# Antibody Fv mutants against a Methanosphaera desulfoferrodoxin domain protein

The target is a desulfoferrodoxin ferrous iron-binding domain-containing protein from Methanosphaera.

Target sequence: MVDFDFTNIIQCKNSGNVMELIYPGPTVDVNHVNIVEAKTEGEGEAKHLPVITRVDDGYTVKVGDIEHPMDEDHYIAVIEIIADGQVHKQYLKPGDKPEATFKIPEAENITAREFCTKHGLWQV

Starting Fv, with heavy (HC) and light (LC) chains each numbered sequentially: VH: QVQLVQSGAEVKKPGASVKVSCKAFGYTFSNYAIHWVRQAPGQGLEWVGWILFYKGKTNYAQKFQGRVTMTRDTSISTAYMELSRLRSDDTAVYYCARTDTGDYYFDIWGQGTMVTVSS VL: DIQMTQSPSSVSASVGDRVTIACRASESIDDFLNWYQQRPGKAPQLLIYAANKLQSGVPSRFSGSGSGTDFTLTINSLQPEDFATYYCQQSESEPKTFGGGTKLEIK

Structure prediction before any mutation:
Amino acid sequence: MVDFDFTNIIQCKNSGNVMELIYPGPTVDVNHVNIVEAKTEGEGEAKHLPVITRVDDGYTVKVGDIEHPMDEDHYIAVIEIIADGQVHKQYLKPGDKPEATFKIPEAENITAREFCTKHGLWQV
Amino acid sequence: QVQLVQSGAEVKKPGASVKVSCKAFGYTFSNYAIHWVRQAPGQGLEWVGWILFYKGKTNYAQKFQGRVTMTRDTSISTAYMELSRLRSDDTAVYYCARTDTGDYYFDIWGQGTMVTVSS
Amino acid sequence: DIQMTQSPSSVSASVGDRVTIACRASESIDDFLNWYQQRPGKAPQLLIYAANKLQSGVPSRFSGSGSGTDFTLTINSLQPEDFATYYCQQSESEPKTFGGGTKLEIK
Repeated sequence: MVDFDFTNIIQCKNSGNVMELIYPGPTVDVNHVNIVEAKTEGEGEAKHLPVITRVDDGYTVKVGDIEHPMDEDHYIAVIEIIADGQVHKQYLKPGDKPEATFKIPEAENITAREFCTKHGLWQV
Repeated sequence: QVQLVQSGAEVKKPGASVKVSCKAFGYTFSNYAIHWVRQAPGQGLEWVGWILFYKGKTNYAQKFQGRVTMTRDTSISTAYMELSRLRSDDTAVYYCARTDTGDYYFDIWGQGTMVTVSS
Repeated sequence: DIQMTQSPSSVSASVGDRVTIACRASESIDDFLNWYQQRPGKAPQLLIYAANKLQSGVPSRFSGSGSGTDFTLTINSLQPEDFATYYCQQSESEPKTFGGGTKLEIK
């Protein structure tokens, strides 16, 4: 059984690619990658903080209290919910609604996060 | 027409407080933050802080913590900045400016409010 | 705090000249860099956002470039109305910080 911390999002310094770290090797190469820290507050929180709503068969996550734009050069690329040791994701494209519904059992501890192509990683 | 209109010039004595208003016209105010930026005579621009119109949350530059309070009244689309315990070096033009909460640039500025602190 | 260093602090130029203004951030700000023009006695006005995007209504003789830490505002073929002070401003993190300004004066 593997226990991974959600903060294992990394970004390549050269390419800008954002990646999930599935298994850390013997050495983290901090010269080539940044560990991406999720934002939980700030000026952009109205449009970026995920909003979790309990629904009949799971949870709906919206980004954010004010709907985030979904333009070609500025959109929400992924919404994730972490519950009961599982990560559930919905990849999004420009033009999609910035929300996702996850059909999962009610859970005591839930984290939601999203990645904005312009403003980075945000979570609640 | 989108614009921000500020209250008129103020002359204050050291130790007093001043409250500057910034009224928004021609846009949906809940989608925006209001920032306050000041400029001492002959000097550059200094960020004071912001208020989210949506829920009234604020964040202040450390320099102003404890002396500045930003508020808003959504019923009249107006933001306020109050600066207390005024000093002579608080003499400046105080601007309000808006940002879209998903974009971080000041696209509309108020005309500025001159606050003069003198004995 | 992210420090923004503008150079030069002032420049004298003639109508028709090309002027370049530099702005350097103390750490990477990606493309979260804005440029403002301030005419004497007036509020600042947005010229460029996201390093190189021209605000609506701004003449095409203005352009911006750069990413990371080094940024440039270029004004091609100066006009009389371009004599003003120019500020860069980073919006990557708080506190929002401005460069010290570049005063563009008529030669």

All structures and outcomes here are computed predictions, not measurements, and real binding may differ.

1. HC T101D puts an acid in CDR-H3 of the starting design, which has no reliable placement on the target. The T101D mutant is predicted to bind the target worse. Its placement is also uncertain, so contacts cannot explain the loss, and the start remains the current lead.

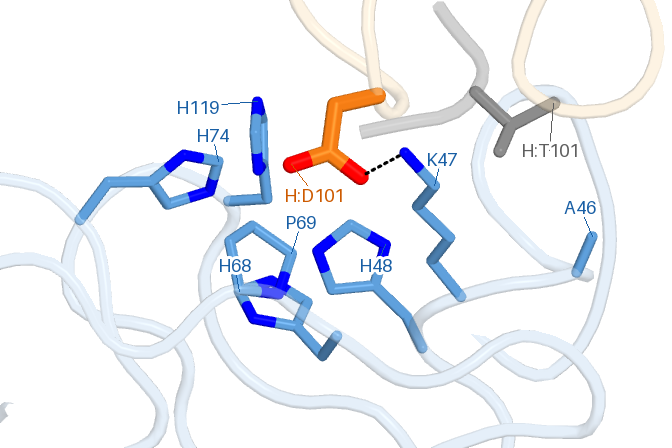
HC T101D with target Lys47, His48, His74 and neighbours, showing the old side chain in gray, the new in orange and target residues in blue. These views use one predicted model apiece and draw its polar contacts as dashes; the discussion ignores those that don't recur across predictions.

2. HC K57Y replaces a CDR-H2 lysine, whose contacts are undefined, with an aromatic residue. The modelled complex holds together less tightly than the current lead's. No dependable pose emerges to suggest why.

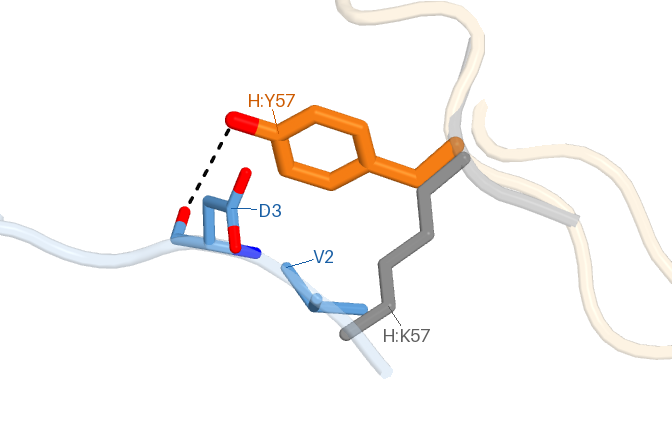
HC K57Y with target Val2 and Asp3, the old binder overlaid on the new pose.

3. LC E94R reverses the charge of a CDR-L3 glutamate with no assignable partner. With E94R, predicted binding weakens. The docking stays uncertain, and so does the cause.

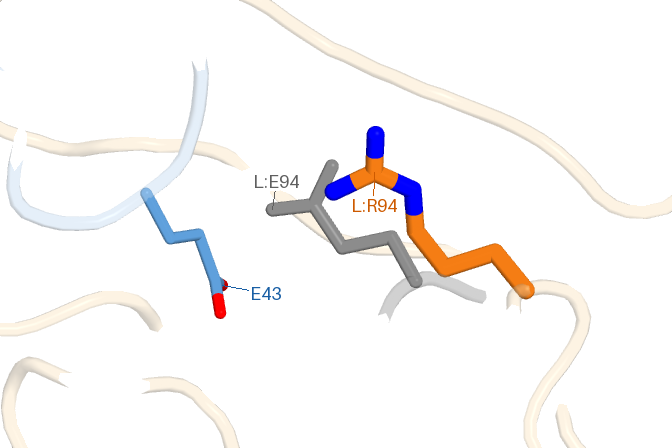
LC E94R with target Glu43.

4. LC A50D adds a carboxylate in CDR-L2, where the alanine's contacts are likewise unknown. Carrying A50D, the modelled complex appears far more stable than the current lead's. The Fv now takes a definite position, with LC Asp50 lying against target Lys118 and forming a salt bridge to it. Reaching this lysine with an opposite charge probably anchors the light chain. This mutant becomes the current lead.

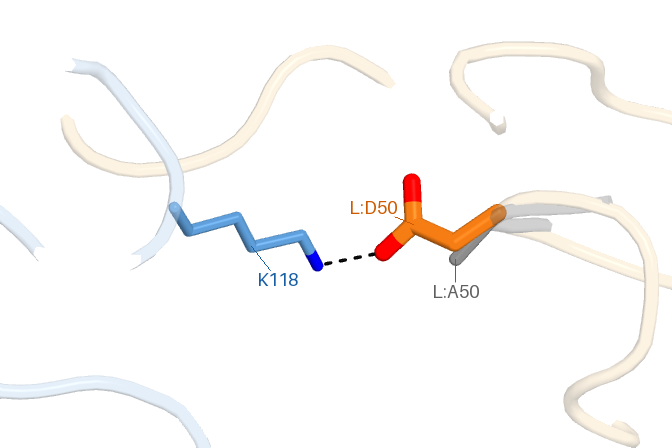
LC A50D with target Lys118.

5. HC T99G removes a CDR-H3 side chain that hydrogen-bonds to target Glu43. The predicted outcome for engagement of the target is a large loss. The Fv can no longer be placed reliably. Beyond losing the bond, glycine may make the base of the loop too flexible.

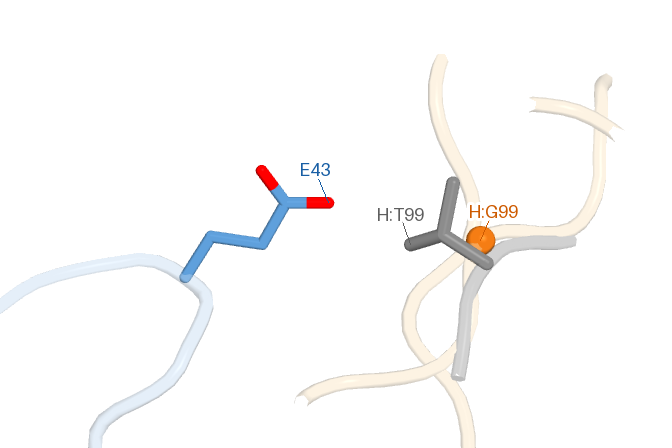
HC T99G with target Glu43.

6. HC Y54S and HC K55H change CDR-H2 together. The tyrosine rests on target Ala46 and Asp65, and the lysine forms a salt bridge with target Glu45. The expected effect is a much looser hold on the target. No clear pose remains. Serine offers little packing surface and histidine is mostly uncharged, so either mutation, or both, could be responsible.

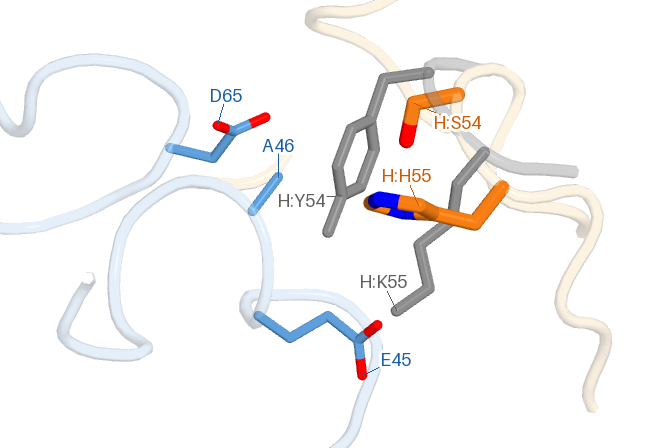
HC Y54S and K55H with target Glu45, Ala46 and Asp65.

7. HC W50N replaces a CDR-H2 tryptophan that covers target Gly42 and Glu43. The W50N mutant is predicted to bind far worse, and its position becomes uncertain. Glycine leaves the target backbone accessible to a broad, flat ring, and the small, polar asparagine probably cannot cover the same surface.

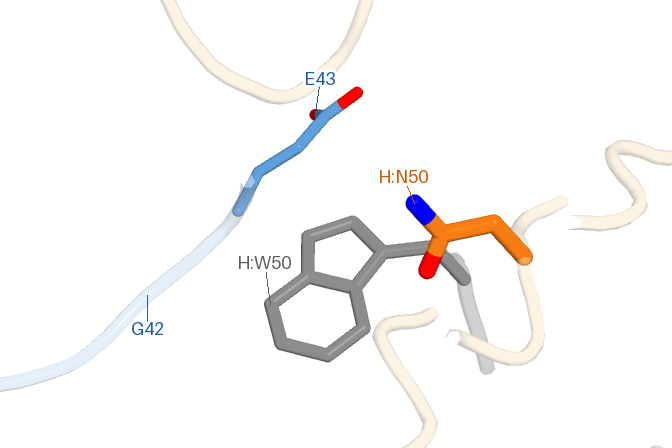
HC W50N with target Gly42 and Glu43.

8. HC Y104K replaces a CDR-H3 tyrosine lying against target Glu43, Gly44 and His119. The computed complex is less tightly bound than the current lead's. The lysine keeps only the His119 contact, and HC Thr99 loses its hydrogen bond to target Glu43. Positive charge apparently cannot make up for the ring's packing, even near an acid.

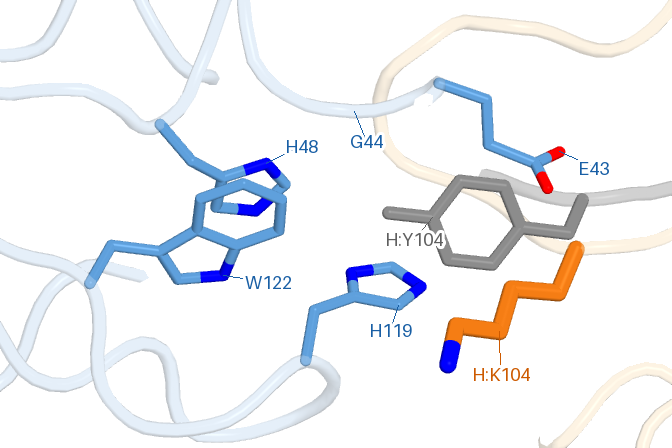
HC Y104K with target Glu43, Gly44, His119 and neighbours.

9. LC D50F exchanges the aspartate that touches and ion-pairs with target Lys118 for a phenylalanine. With D50F, predicted binding weakens. The ring still meets Lys118, and LC Asp31 now forms a salt bridge to it. LC Phe32 loses its contact with that lysine, while LC Lys53 no longer brings a like charge close to it. Unlike alanine, phenylalanine supports a defined pose, suggesting that reaching Lys118 helps and that an acid does it best.

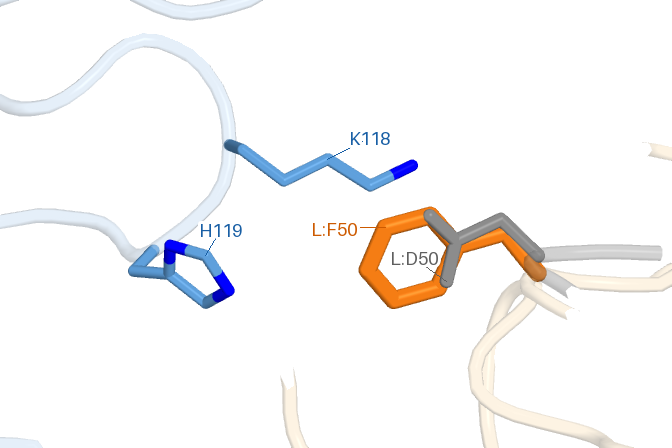
LC D50F with target Lys118 and His119.

10. HC L52G removes a CDR-H2 leucine that sits against target Glu43 and Glu45. Carrying L52G, the modelled complex appears far less stable than the current lead's and has no settled pose. The leucine probably covers the nonpolar stems of both glutamates, whereas glycine would leave a gap and a more mobile loop.

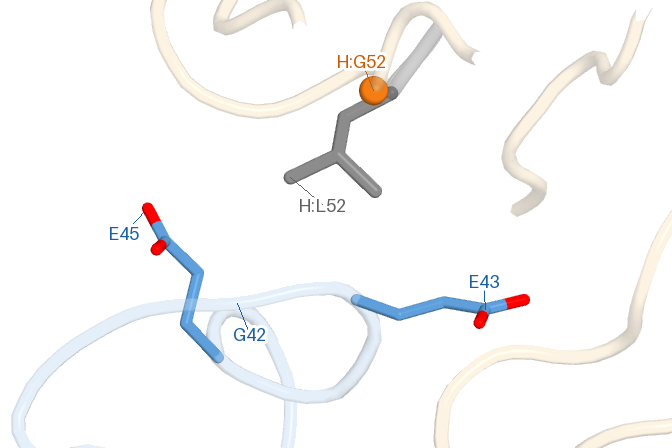
HC L52G with target Gly42, Glu43 and Glu45.

11. HC L52V puts a shorter, branched side chain in place of the same leucine, against target Glu43 and Glu45. The computed outcome for target engagement is a loss. Valine retains the Glu43 contact but misses Glu45. The order of leucine, valine, then glycine suggests that this position needs enough length to span both.

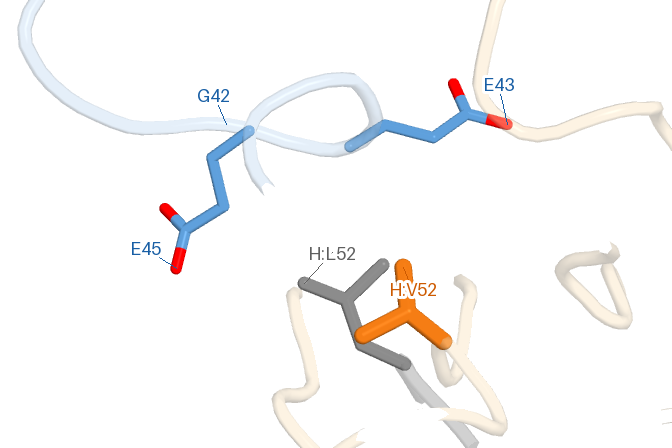
HC L52V with target Gly42, Glu43 and Glu45.

12. HC S30I in CDR-H1 is combined with HC T99G. The serine only grazes target Ile66, while the threonine hydrogen-bonds to target Glu43. The predicted hold on the target is much looser, and the docking becomes unreliable. T99G alone already causes a large loss, so the effect of S30I cannot be judged.

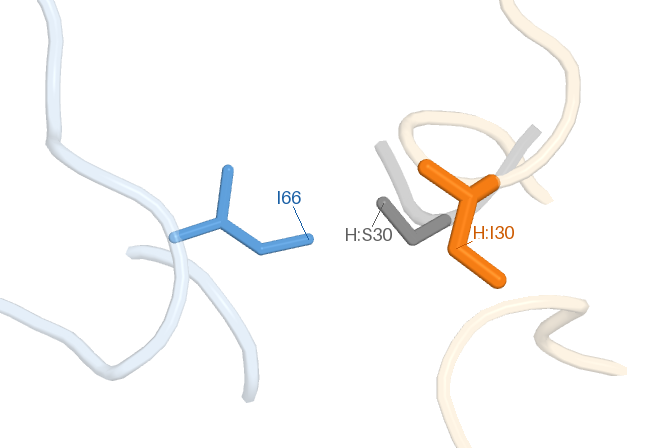
HC S30I with target Ile66.

13. HC G102A adds a methyl group in CDR-H3, where the glycine makes a backbone hydrogen bond to target His119. The G102A mutant is expected to bind the target better. Alanine keeps that bond, adds a backbone bond to target His74, and nestles against target Lys47 and Pro69. HC Asp103 also gains a hydrogen bond to His74, while LC Asp50 keeps its salt bridge to target Lys118 but loses the packing contact. The methyl may fill a small space and steady the loop. This mutant, which retains LC A50D, becomes the current lead.

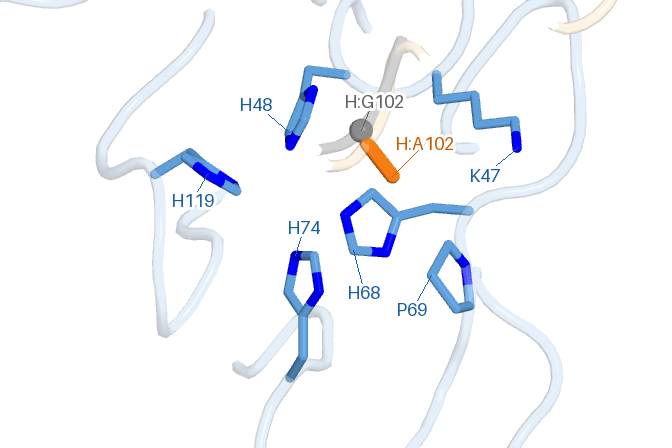
HC G102A with target Lys47, Pro69, His74, His119 and neighbours.

14. LC K96H replaces a CDR-L3 lysine that forms a salt bridge with target Glu43. The modelled complex is about as tightly bound as the current lead's. Histidine hydrogen-bonds to Glu43 instead, HC His35 and Thr99 gain packing against that glutamate, and HC Tyr54 gains a hydrogen bond to target Asp65. These contacts may offset the lost ion pair. The mutation is not carried forward.

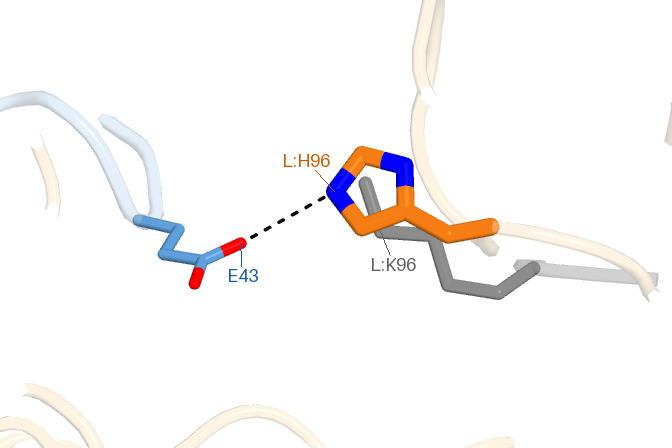
LC K96H with target Glu43.

15. HC Y104I substitutes an aliphatic side chain for the tyrosine spanning target Glu43, Gly44 and His119. With Y104I, computed binding weakens. Isoleucine reaches only Glu43, and HC Ala102 loses its backbone hydrogen bond to target His74. Since lysine also falls short here, the breadth of the ring seems to matter more than charge or hydrophobicity alone.

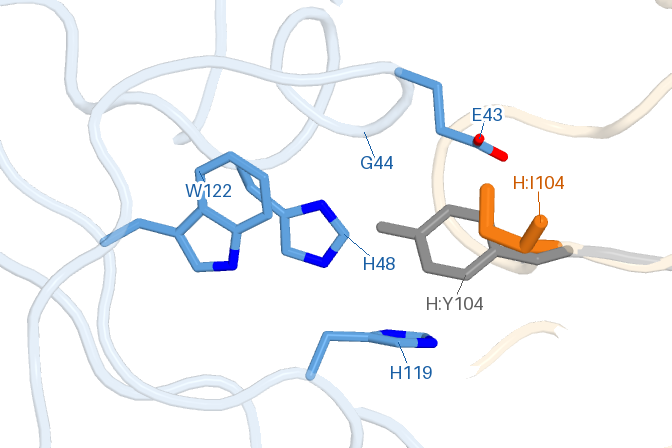
HC Y104I with target Glu43, Gly44, His119 and neighbours.

16. HC K57R and HC T101Y come together. The CDR-H2 lysine forms salt bridges with target Glu41 and Glu45 and leans on the latter, while the CDR-H3 threonine only brushes target Glu43, Gly44, Ala46, Lys47 and His48. Carrying both mutations, the modelled complex appears more stable than the current lead's. Arginine preserves the lysine's contacts, and tyrosine lies across target Gly44, Ala46, Lys47 and Ile66. HC Tyr54 gains a hydrogen bond to target Asp65, but HC His35 and Thr99 lose theirs to target Glu43, and HC Lys55 loses its salt bridge to target Glu45. Fuller packing may outweigh those losses, though neither mutation is tested alone and the gain cannot be assigned to one. Both are kept.

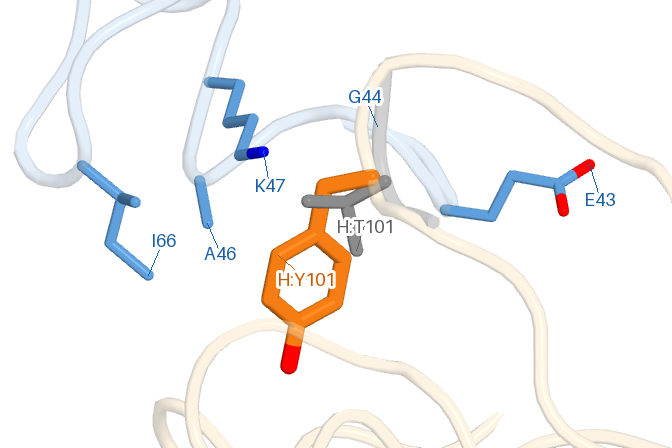
HC T101Y with target Glu43, Gly44, Ala46, Lys47 and Ile66.

The best design overall carries LC A50D with HC K57R, T101Y and G102A. It has a confidently modelled interface and is predicted to bind far better than the start.

Final sequence: VH: QVQLVQSGAEVKKPGASVKVSCKAFGYTFSNYAIHWVRQAPGQGLEWVGWILFYKGRTNYAQKFQGRVTMTRDTSISTAYMELSRLRSDDTAVYYCARTDYADYYFDIWGQGTMVTVSS VL: DIQMTQSPSSVSASVGDRVTIACRASESIDDFLNWYQQRPGKAPQLLIYDANKLQSGVPSRFSGSGSGTDFTLTINSLQPEDFATYYCQQSESEPKTFGGGTKLEIK

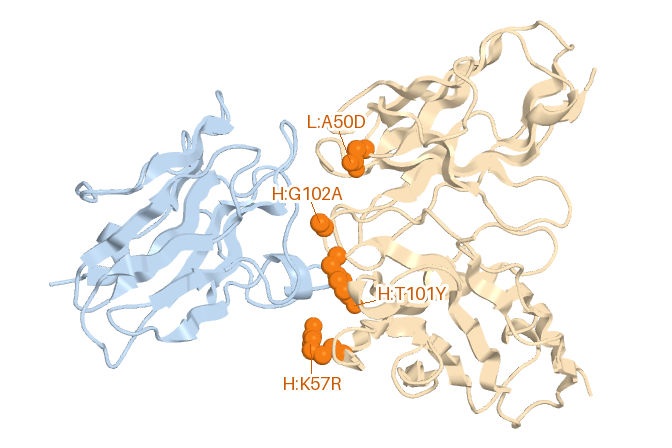
The whole final complex, with the target in pale blue, the binder in pale orange and side chains that differ from the start as orange spheres.

The predictions favor a binder that matches the target's charges locally. On the acidic stretch, HC Arg57 pairs with target Glu41 and Glu45, and LC Lys96 with target Glu43, where a hydrogen-bonding histidine serves about as well. LC Lys53 pairs with target Asp73. The target's lysines take acids: LC Asp50 and HC Asp103 for Lys118, and HC Asp100 for Lys47. Like charges remain close between LC Lys53 and target Lys118, and between LC Glu94 and target Glu43, although LC E94R fares worse in the starting design, the only background tried.

They also favor broad side chains over the target's Gly42 to Lys47 segment, where a loop enters a short helix. This means aromatic rings at HC 50 and 104, leucine at HC 52 and, on the weaker evidence of paired mutations, tyrosines at HC 54 and 101. Alanine suits HC 102, beside target Pro69, and LC Phe32 covers target Lys118 and His119. The changes to avoid are shrinking the large packing residues, removing the acid at LC 50, and placing glycine at HC 52, 99 or 102.